An exposed stretch of protein backbone poses a particular problem of recognition. Its amides and carbonyls offer hydrogen bonds, but water offers them equally good partners, so a binder must match their geometry while also suiting the side chains around them. The target here, a DUF4393 domain-containing protein from Lactobacillaceae, presented such a site: a short strand and its adjoining loops, with aromatic rings, hydroxyl groups and charges close together.

Target sequence: MANFNPIPDETTNAALEPTAKALGDASGSLFTAGFHFIFDPLRKYNIRKEQELTDYANKIQNHITDIPEEYRDSSKVNIVLKAVDDSKFRLDDNEMQEAFARLIANALDKRTNKDFYPSYSDILSNMSYSEALTLKRIYSNPFSHVPISTKTSSNMDGSESYNLSPRTYLFDNKNDSSNQTNIAIDLLVHSGLVDVREDAWLTSPYFTKKYDAFEKLEKASPLASISPQRKIDFKKGVVSLTNFGTSFVKFIV

The starting design, a 64-residue minibinder: MDSEEKSKLLTEAYEAGGNFIVVIRPDGTATLVIGDNRTYLTADEVEEQRAKAAPDPEYSAYFN

Predicted complex (target, then binder):
Amino acid sequence: MANFNPIPDETTNAALEPTAKALGDASGSLFTAGFHFIFDPLRKYNIRKEQELTDYANKIQNHITDIPEEYRDSSKVNIVLKAVDDSKFRLDDNEMQEAFARLIANALDKRTNKDFYPSYSDILSNMSYSEALTLKRIYSNPFSHVPISTKTSSNMDGSESYNLSPRTYLFDNKNDSSNQTNIAIDLLVHSGLVDVREDAWLTSPYFTKKYDAFEKLEKASPLASISPQRKIDFKKGVVSLTNFGTSFVKFIV
Amino acid sequence: MDSEEKSKLLTEAYEAGGNFIVVIRPDGTATLVIGDNRTYLTADEVEEQRAKAAPDPEYSAYFN
Repeated sequence: MANFNPIPDETTNAALEPTAKALGDASGSLFTAGFHFIFDPLRKYNIRKEQELTDYANKIQNHITDIPEEYRDSSKVNIVLKAVDDSKFRLDDNEMQEAFARLIANALDKRTNKDFYPSYSDILSNMSYSEALTLKRIYSNPFSHVPISTKTSSNMDGSESYNLSPRTYLFDNKNDSSNQTNIAIDLLVHSGLVDVREDAWLTSPYFTKKYDAFEKLEKASPLASISPQRKIDFKKGVVSLTNFGTSFVKFIV
Repeated sequence: MDSEEKSKLLTEAYEAGGNFIVVIRPDGTATLVIGDNRTYLTADEVEEQRAKAAPDPEYSAYFN
């Protein structure tokens, strides 16, 4: 492996200085040295630009300096450097820079860092745009629950059944049956952030109206009269955040 | 939490504007969600709430 020396970066160093001062001599030095250890090789090989690192350092300092001095937990800098390392390939997106900056600051804040789990930075570093968007849509839906429904066709005794529609997510403002959302949901379930039930349903009047509106729309479809020997039915379900998913979303927003 | 406490909690949530949801399962049990709190309802408890809610069509819709 090629020999490596840190490369000075005056704009990034200036952006790191308020964070270093906020953390104190030892912890501030460790954070600054760790930041350079992580990012100087990426600058050298043109993977990260100085402006990206300066913008990121500014986001970090803004959130850290917003922590009242008595709540700053500078003893957690080692833990935070793991999150900085996990962020190194995600900084071409300003929203991802912001999410990691919030994660770092919350981990250094005595008021919130009891809820910090090391897995949060791993999850965030591996999260696609589609997953982040879908997670936020679930969180912001009324009660953070999303009704789901699938149109089915069955014979009269129900012994044979097949789907006539994809699973449809009945979000407050727009129904969504896209494959992109299905994949995002599968990945969010795999990460432990989201739960999907296709054998339970929401009975609150708001959600009943969502189910009923979908059923009305689907029955008006030209394909609604497939065969008089079969019945049309709807398989109801629900998507929600797990306790872990709720904690994760709140920690980075 | 006993059945009377659950019934009081539901009544208060309904009177405060219906800021709760019910998730019903095929076995007749349910989960009551108020804010971040989840409370398990047995099938008997769900039937008790249906009976209590029956005079009020808007309230009874939460248990359909």

All structures and binding outcomes described here came from computation, and none was measured.

In the starting model, the binder's first strand lay alongside the target, with the backbones of V22 and I24 paired to target T203 and W201. Binder I21 rested among target F143, H145, S204 and F207, and binder P26 against target D199 and W201. From the binder's third helix, Y62 reached target residues T203 to P205, while binder D36 formed a salt bridge with target K250. Each trial began from the best design so far, called the working design.

## Trial 1: N19F+V22T+Y62S

The combination N19F+V22T+Y62S was predicted to impair binding severely, and it was not kept. Beforehand, loop residue N19 had only grazed target F143, V22 had paired with target T203, and Y62 had lain against target S204 and P205. The variant could not be placed reliably on the target, so its new contacts were unknown. Losing the tyrosine ring was a plausible cost, but the three mutations could not be judged separately.

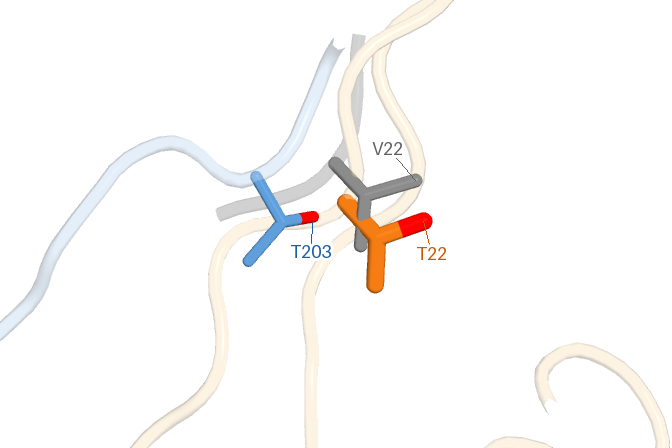
V22T beside target T203, with the variant laid onto the earlier design's pose, the old side chain in gray, the new one in orange and the target residue in blue. Throughout, dashed lines are the polar contacts of just the one model drawn; the text follows the consensus of the predictions, so the two can differ.

## Trial 2: D36K+A61G+F63V

With D36K+A61G+F63V, the binder was far less likely to bind, by the model, and the working design stood. A lysine now occupied the loop position that had formed the salt bridge with target K250. In the third helix, A61 had lightly touched target T203 and P205, and F63 had brushed T203. No dependable complex emerged. Charge repulsion, or a helix loosened by glycine and valine, might have been responsible.

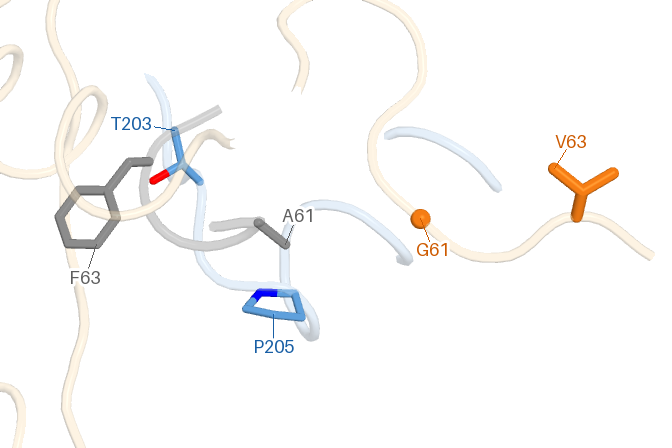
F63V and A61G near target T203 and P205, with the variant superimposed on the earlier design's pose.

## Trial 3: Y62L

On its own, Y62L was inferior by the score and was dropped. The tyrosine had hydrogen-bonded through its backbone to target T203 and packed against S204 and P205, whereas the leucine variant had no well-defined binding position. Aromatic rings often stack favorably on proline, and a branched aliphatic side chain probably could not supply the same flat surface.

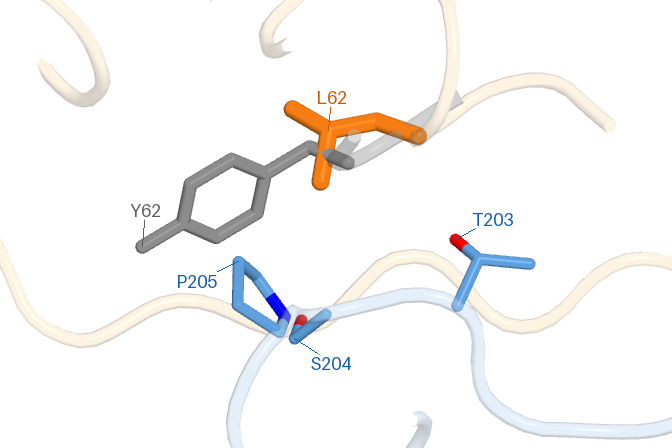
Y62L with target T203, S204 and P205.

## Trial 4: G18F+I24F+N64L

The modelled interaction became much weaker with G18F+I24F+N64L, which was set aside. Of the original residues, I24 had been the most engaged, pairing with the backbone of target W201 and packing against W201 and T203. In the binder's loops, G18 had skimmed target F143, and N64 had skimmed W201 and T203. Added hydrophobic surface was evidently not enough, though without a credible pose the loss could not be traced to one mutation.

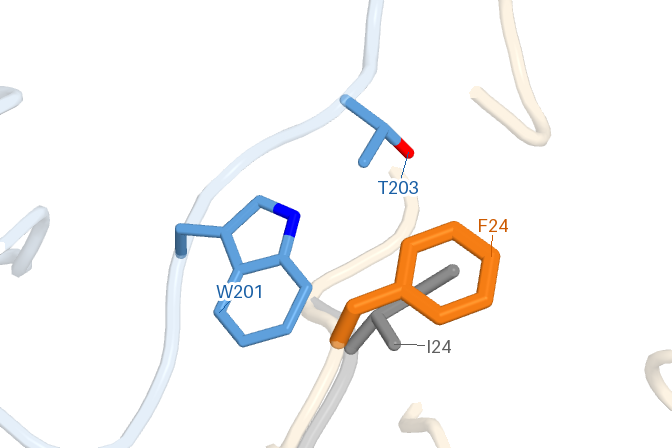
I24F next to target W201 and T203.

## Trial 5: E58R

The charge reversal E58R was predicted to diminish binding, so glutamate stayed. This third-helix residue had made only marginal contact with target P205, and the arginine variant's placement was uncertain. The contacts did not explain the result.

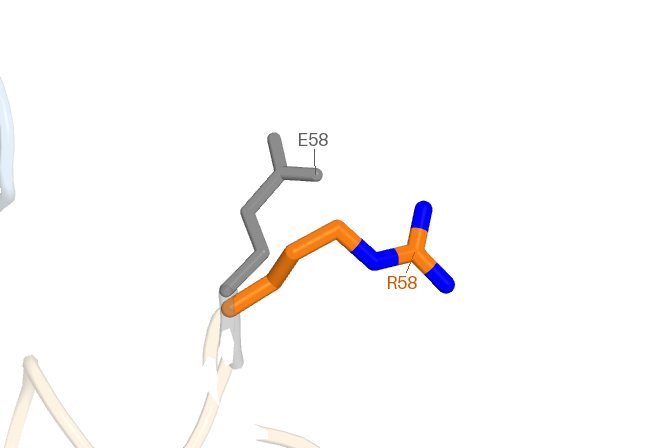
E58R, with no target residue near enough to be drawn.

## Trial 6: I21V+V23F+E58K

By the score, I21V+V23F+E58K was greatly inferior, and none of it was carried forward. In the first strand, valine shortened the side chain that had met target F143, H145, S204 and F207. Phenylalanine enlarged one that had sat loosely among target H145, A200, W201, L202 and V238. The model gave no trustworthy arrangement. Crowding at binder position 23 was possible, as was a penalty for again making position 58 positive.

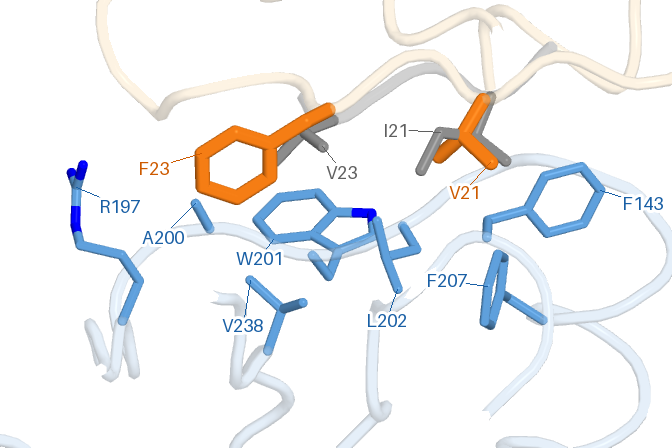
I21V and V23F among target F143, R197, A200, W201, L202, F207 and V238.

## Trial 7: I21Y

The single mutation I21Y made the modelled interaction far weaker, leaving the working design unchanged. Isoleucine had nestled beside the rings of target F143, H145 and F207, but with tyrosine the binder found no settled position. The larger, stiffer side chain may have been hard to accommodate in this version of the binder.

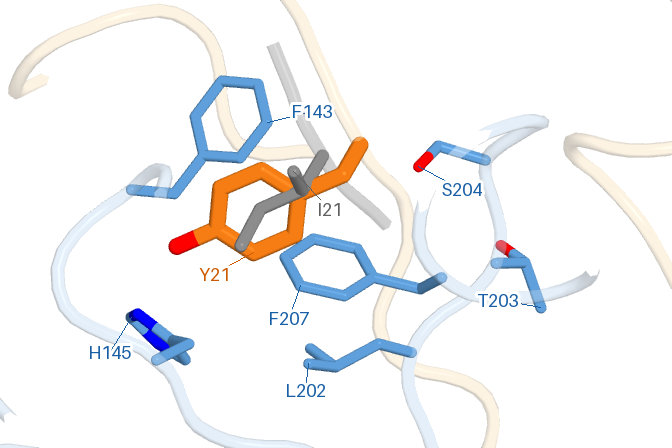
I21Y surrounded by target F143, H145, L202, T203, S204 and F207.

## Trial 8: I24R

The single mutation I24R was predicted to boost binding greatly, and the variant became the working design. Like isoleucine, arginine paired with the backbone of target W201 and packed against W201 and T203. Nearby, the backbone of binder V22 lost its hydrogen bond to the T203 side chain, although the strand pairing held.

These contacts did not account for so large a gain. One possibility was that arginine suited a partly exposed strand position, since its methylene groups can lie along a tryptophan while its charged end remains in water or approaches the ring face.

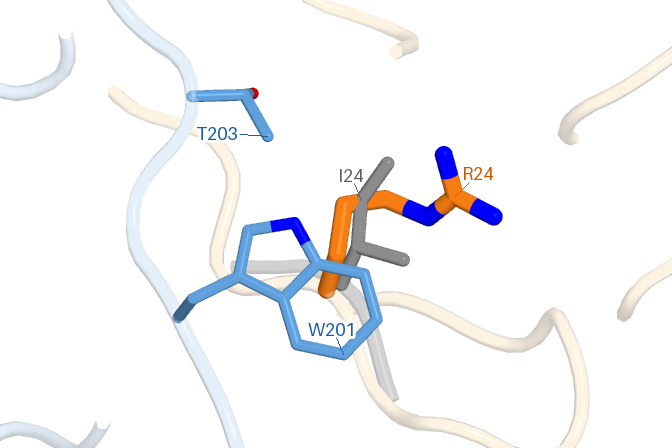
I24R alongside target W201 and T203.

## Trial 9: V22L+P26K+N64L

Adding V22L+P26K+N64L made the binder more likely to bind, by the model, and all three mutations joined the working design. L22 preserved the backbone pairing with target T203. Where P26 had simply rested on target D199 and W201, K26 packed against D199 and formed a backbone-to-backbone hydrogen bond with it. Binder R25 also came to lie against target A200, while the terminal L64 only brushed target W201, T203 and T208.

Proline lacks an amide hydrogen and restricts the chain, so replacing it may have let the pairing extend. That mutation was not tested alone, however.

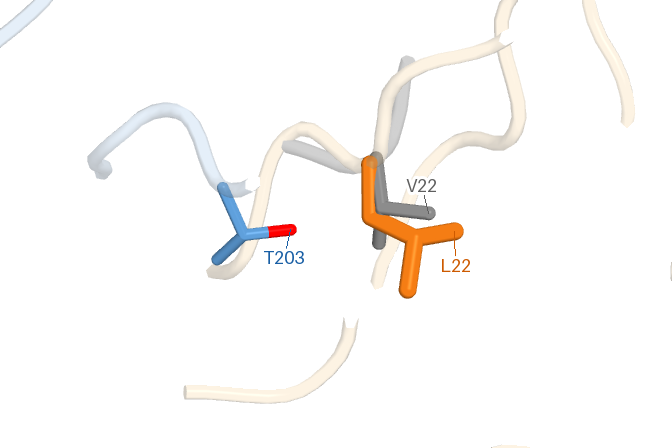
V22L beside target T203.

## Trial 10: Y62T

Y62T was predicted to diminish binding sharply, and tyrosine was retained. Its contacts with target T203, S204 and P205 gave way to a complex too uncertain to interpret. Threonine is small and a poor helix former, but leucine, which favors helices, had also fared worse. The shared loss of the aromatic side chain was the simpler explanation.

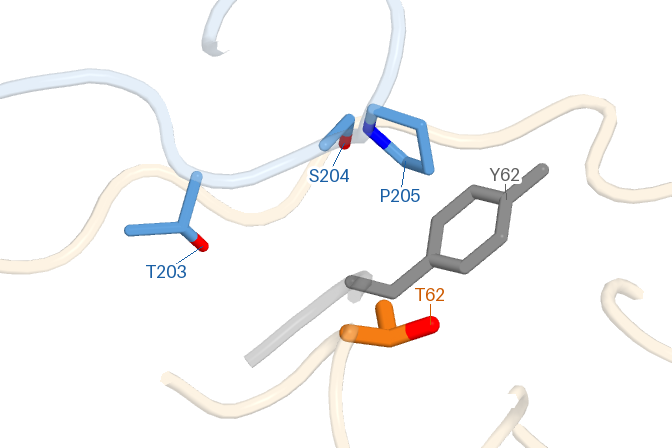
Y62T with target T203, S204 and P205.

## Trial 11: L22I+V23S+F63L

The variant L22I+V23S+F63L was much less likely to bind, by the model, and was discarded. I22 kept the pairing with target T203 and added a backbone hydrogen bond to its side chain, while L63 touched T203 as lightly as F63 had. Binder R38 gained a hydrogen bond to the backbone of target L241. However, V23 had packed against target L202 in the working design, and S23 made only glancing contacts there.

The new hydrogen bonds apparently did not offset what was lost. Poorer nonpolar packing at L202 was a likely contributor, although the other mutations could have mattered.

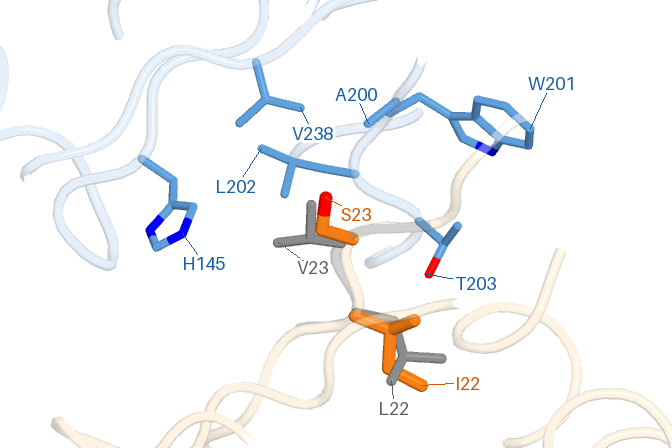
L22I and V23S with target H145, A200, W201, L202, T203 and V238.

## Trial 12: I21S+T29S+D36E

Predicted binding was essentially unchanged by I21S+T29S+D36E, so the working design remained. S21 kept isoleucine's contact with target F143, gave up F207, and hydrogen-bonded to H145 instead of packing on it. E36 preserved the salt bridge with target K250 and also lay against it. Position 29, in the binder's second strand, had no consistent target contact in either form. A polar bond at position 21 may have compensated for lost packing, or the mutations may have offset one another.

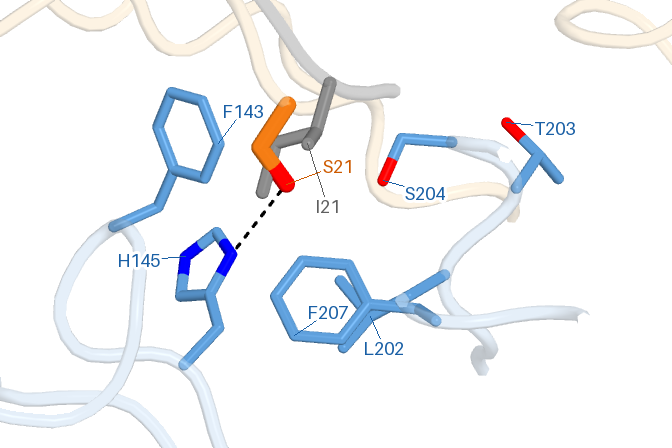
I21S among target F143, H145, L202, T203, S204 and F207.

## Trial 13: L22Y+R24W+V33S

With L22Y+R24W+V33S, the modelled interaction weakened greatly, and the variant was not adopted. L22 and R24 had paired with target T203 and W201, and second-strand V33 had leaned on target H145. No reliable pose showed what replaced these contacts. The bulky aromatics might have disturbed the paired strand, or serine might have weakened the binder's sheet and its contact with H145.

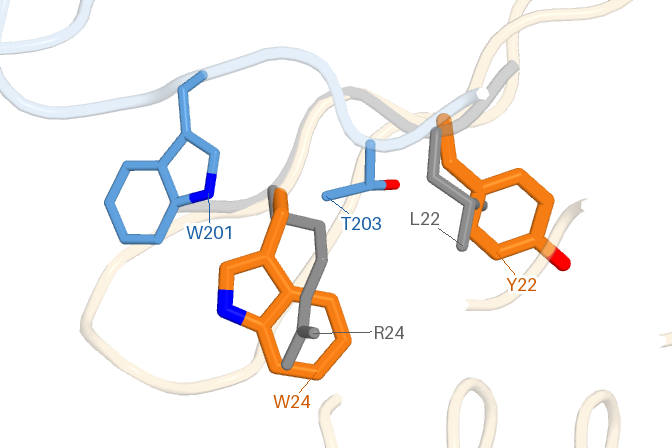
R24W and L22Y next to target W201 and T203.

## Trial 14: I21E

I21E was predicted to improve binding and entered the working design. Isoleucine had packed against target F143, H145 and F207. Glutamate retained F143 and F207, exchanged H145 for L202 and S204, and formed hydrogen bonds to the backbones of target T203 and S204 and to the S204 side chain. It seemed to suit both aspects of this patch, with methylene groups for the nonpolar surface and a carboxylate for the loop's hydrogen-bond donors.

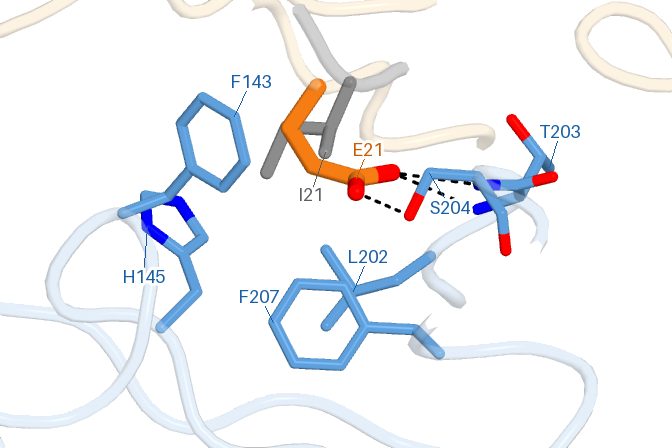
I21E with target F143, H145, L202, T203, S204 and F207.

## Trial 15: F20W+E21Y+V23L

By the score, F20W+E21Y+V23L was about level with the working design, which it did not replace. Loop residue W20, like F20, scarcely met target F143 and S204. Y21 packed against target F143, L202 and F207, trading glutamate's hydrogen bonds for a bond to H145, and L23 reached target A200 as well as L202.

Elsewhere, binder N19 gained contact with target F143, and binder A61 with target P205 and T208. Binder L22 lost a hydrogen bond to target T203, while binder R25 and V33 lost their packing on target A200 and H145, respectively. Since tyrosine at position 21 had been costly in trial 7, its effect appeared to depend on the surrounding sequence.

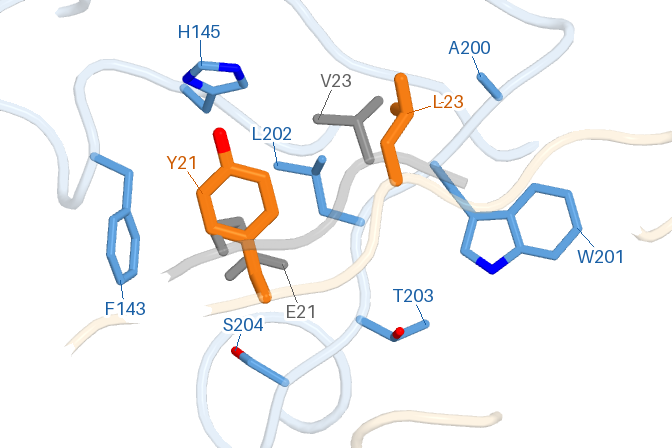
E21Y and V23L among target F143, H145, A200, W201, L202, T203 and S204.

## The final design and the site's preferences

The best design overall was that of trial 14. It carried I21E+V22L+I24R+P26K+N64L, had a confidently modelled interface, and was far superior to the start by the score.

Final sequence: MDSEEKSKLLTEAYEAGGNFELVRRKDGTATLVIGDNRTYLTADEVEEQRAKAAPDPEYSAYFL

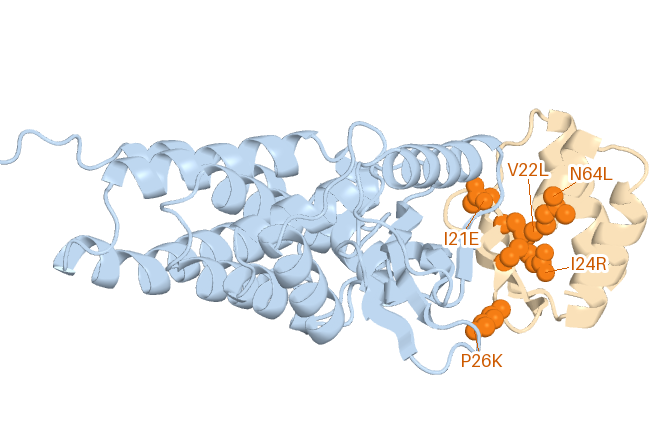
The whole final complex, with the target in pale blue, the binder in pale orange and the side chains that differ from the start as orange spheres.

The predictions favored a binder whose backbone, at positions 22, 24 and 26, paired with target T203, W201 and D199. Along that segment, the clearest preferences were arginine at 24, against target W201, and glutamate at 21, where packing could be combined with hydrogen bonds to the target's loop. Evidence from combined mutations also pointed to an aliphatic residue at 23, against target L202, and a residue other than proline at 26. Beyond the strand, the model preferred tyrosine at 62 against target S204 and P205. The best design also kept valine at 33 beside target H145 and an acid at 36 opposite target K250, though neither was tested alone.

The predictions disfavored smaller, nonaromatic residues at binder position 62 and a positive charge at 58. Less certainly, because other mutations accompanied them, they disfavored aromatic side chains at 22 to 24, serine at 23 and lysine at 36. Despite the site's many rings, the model favored a well-paired backbone bearing side chains that combined nonpolar length with polar ends.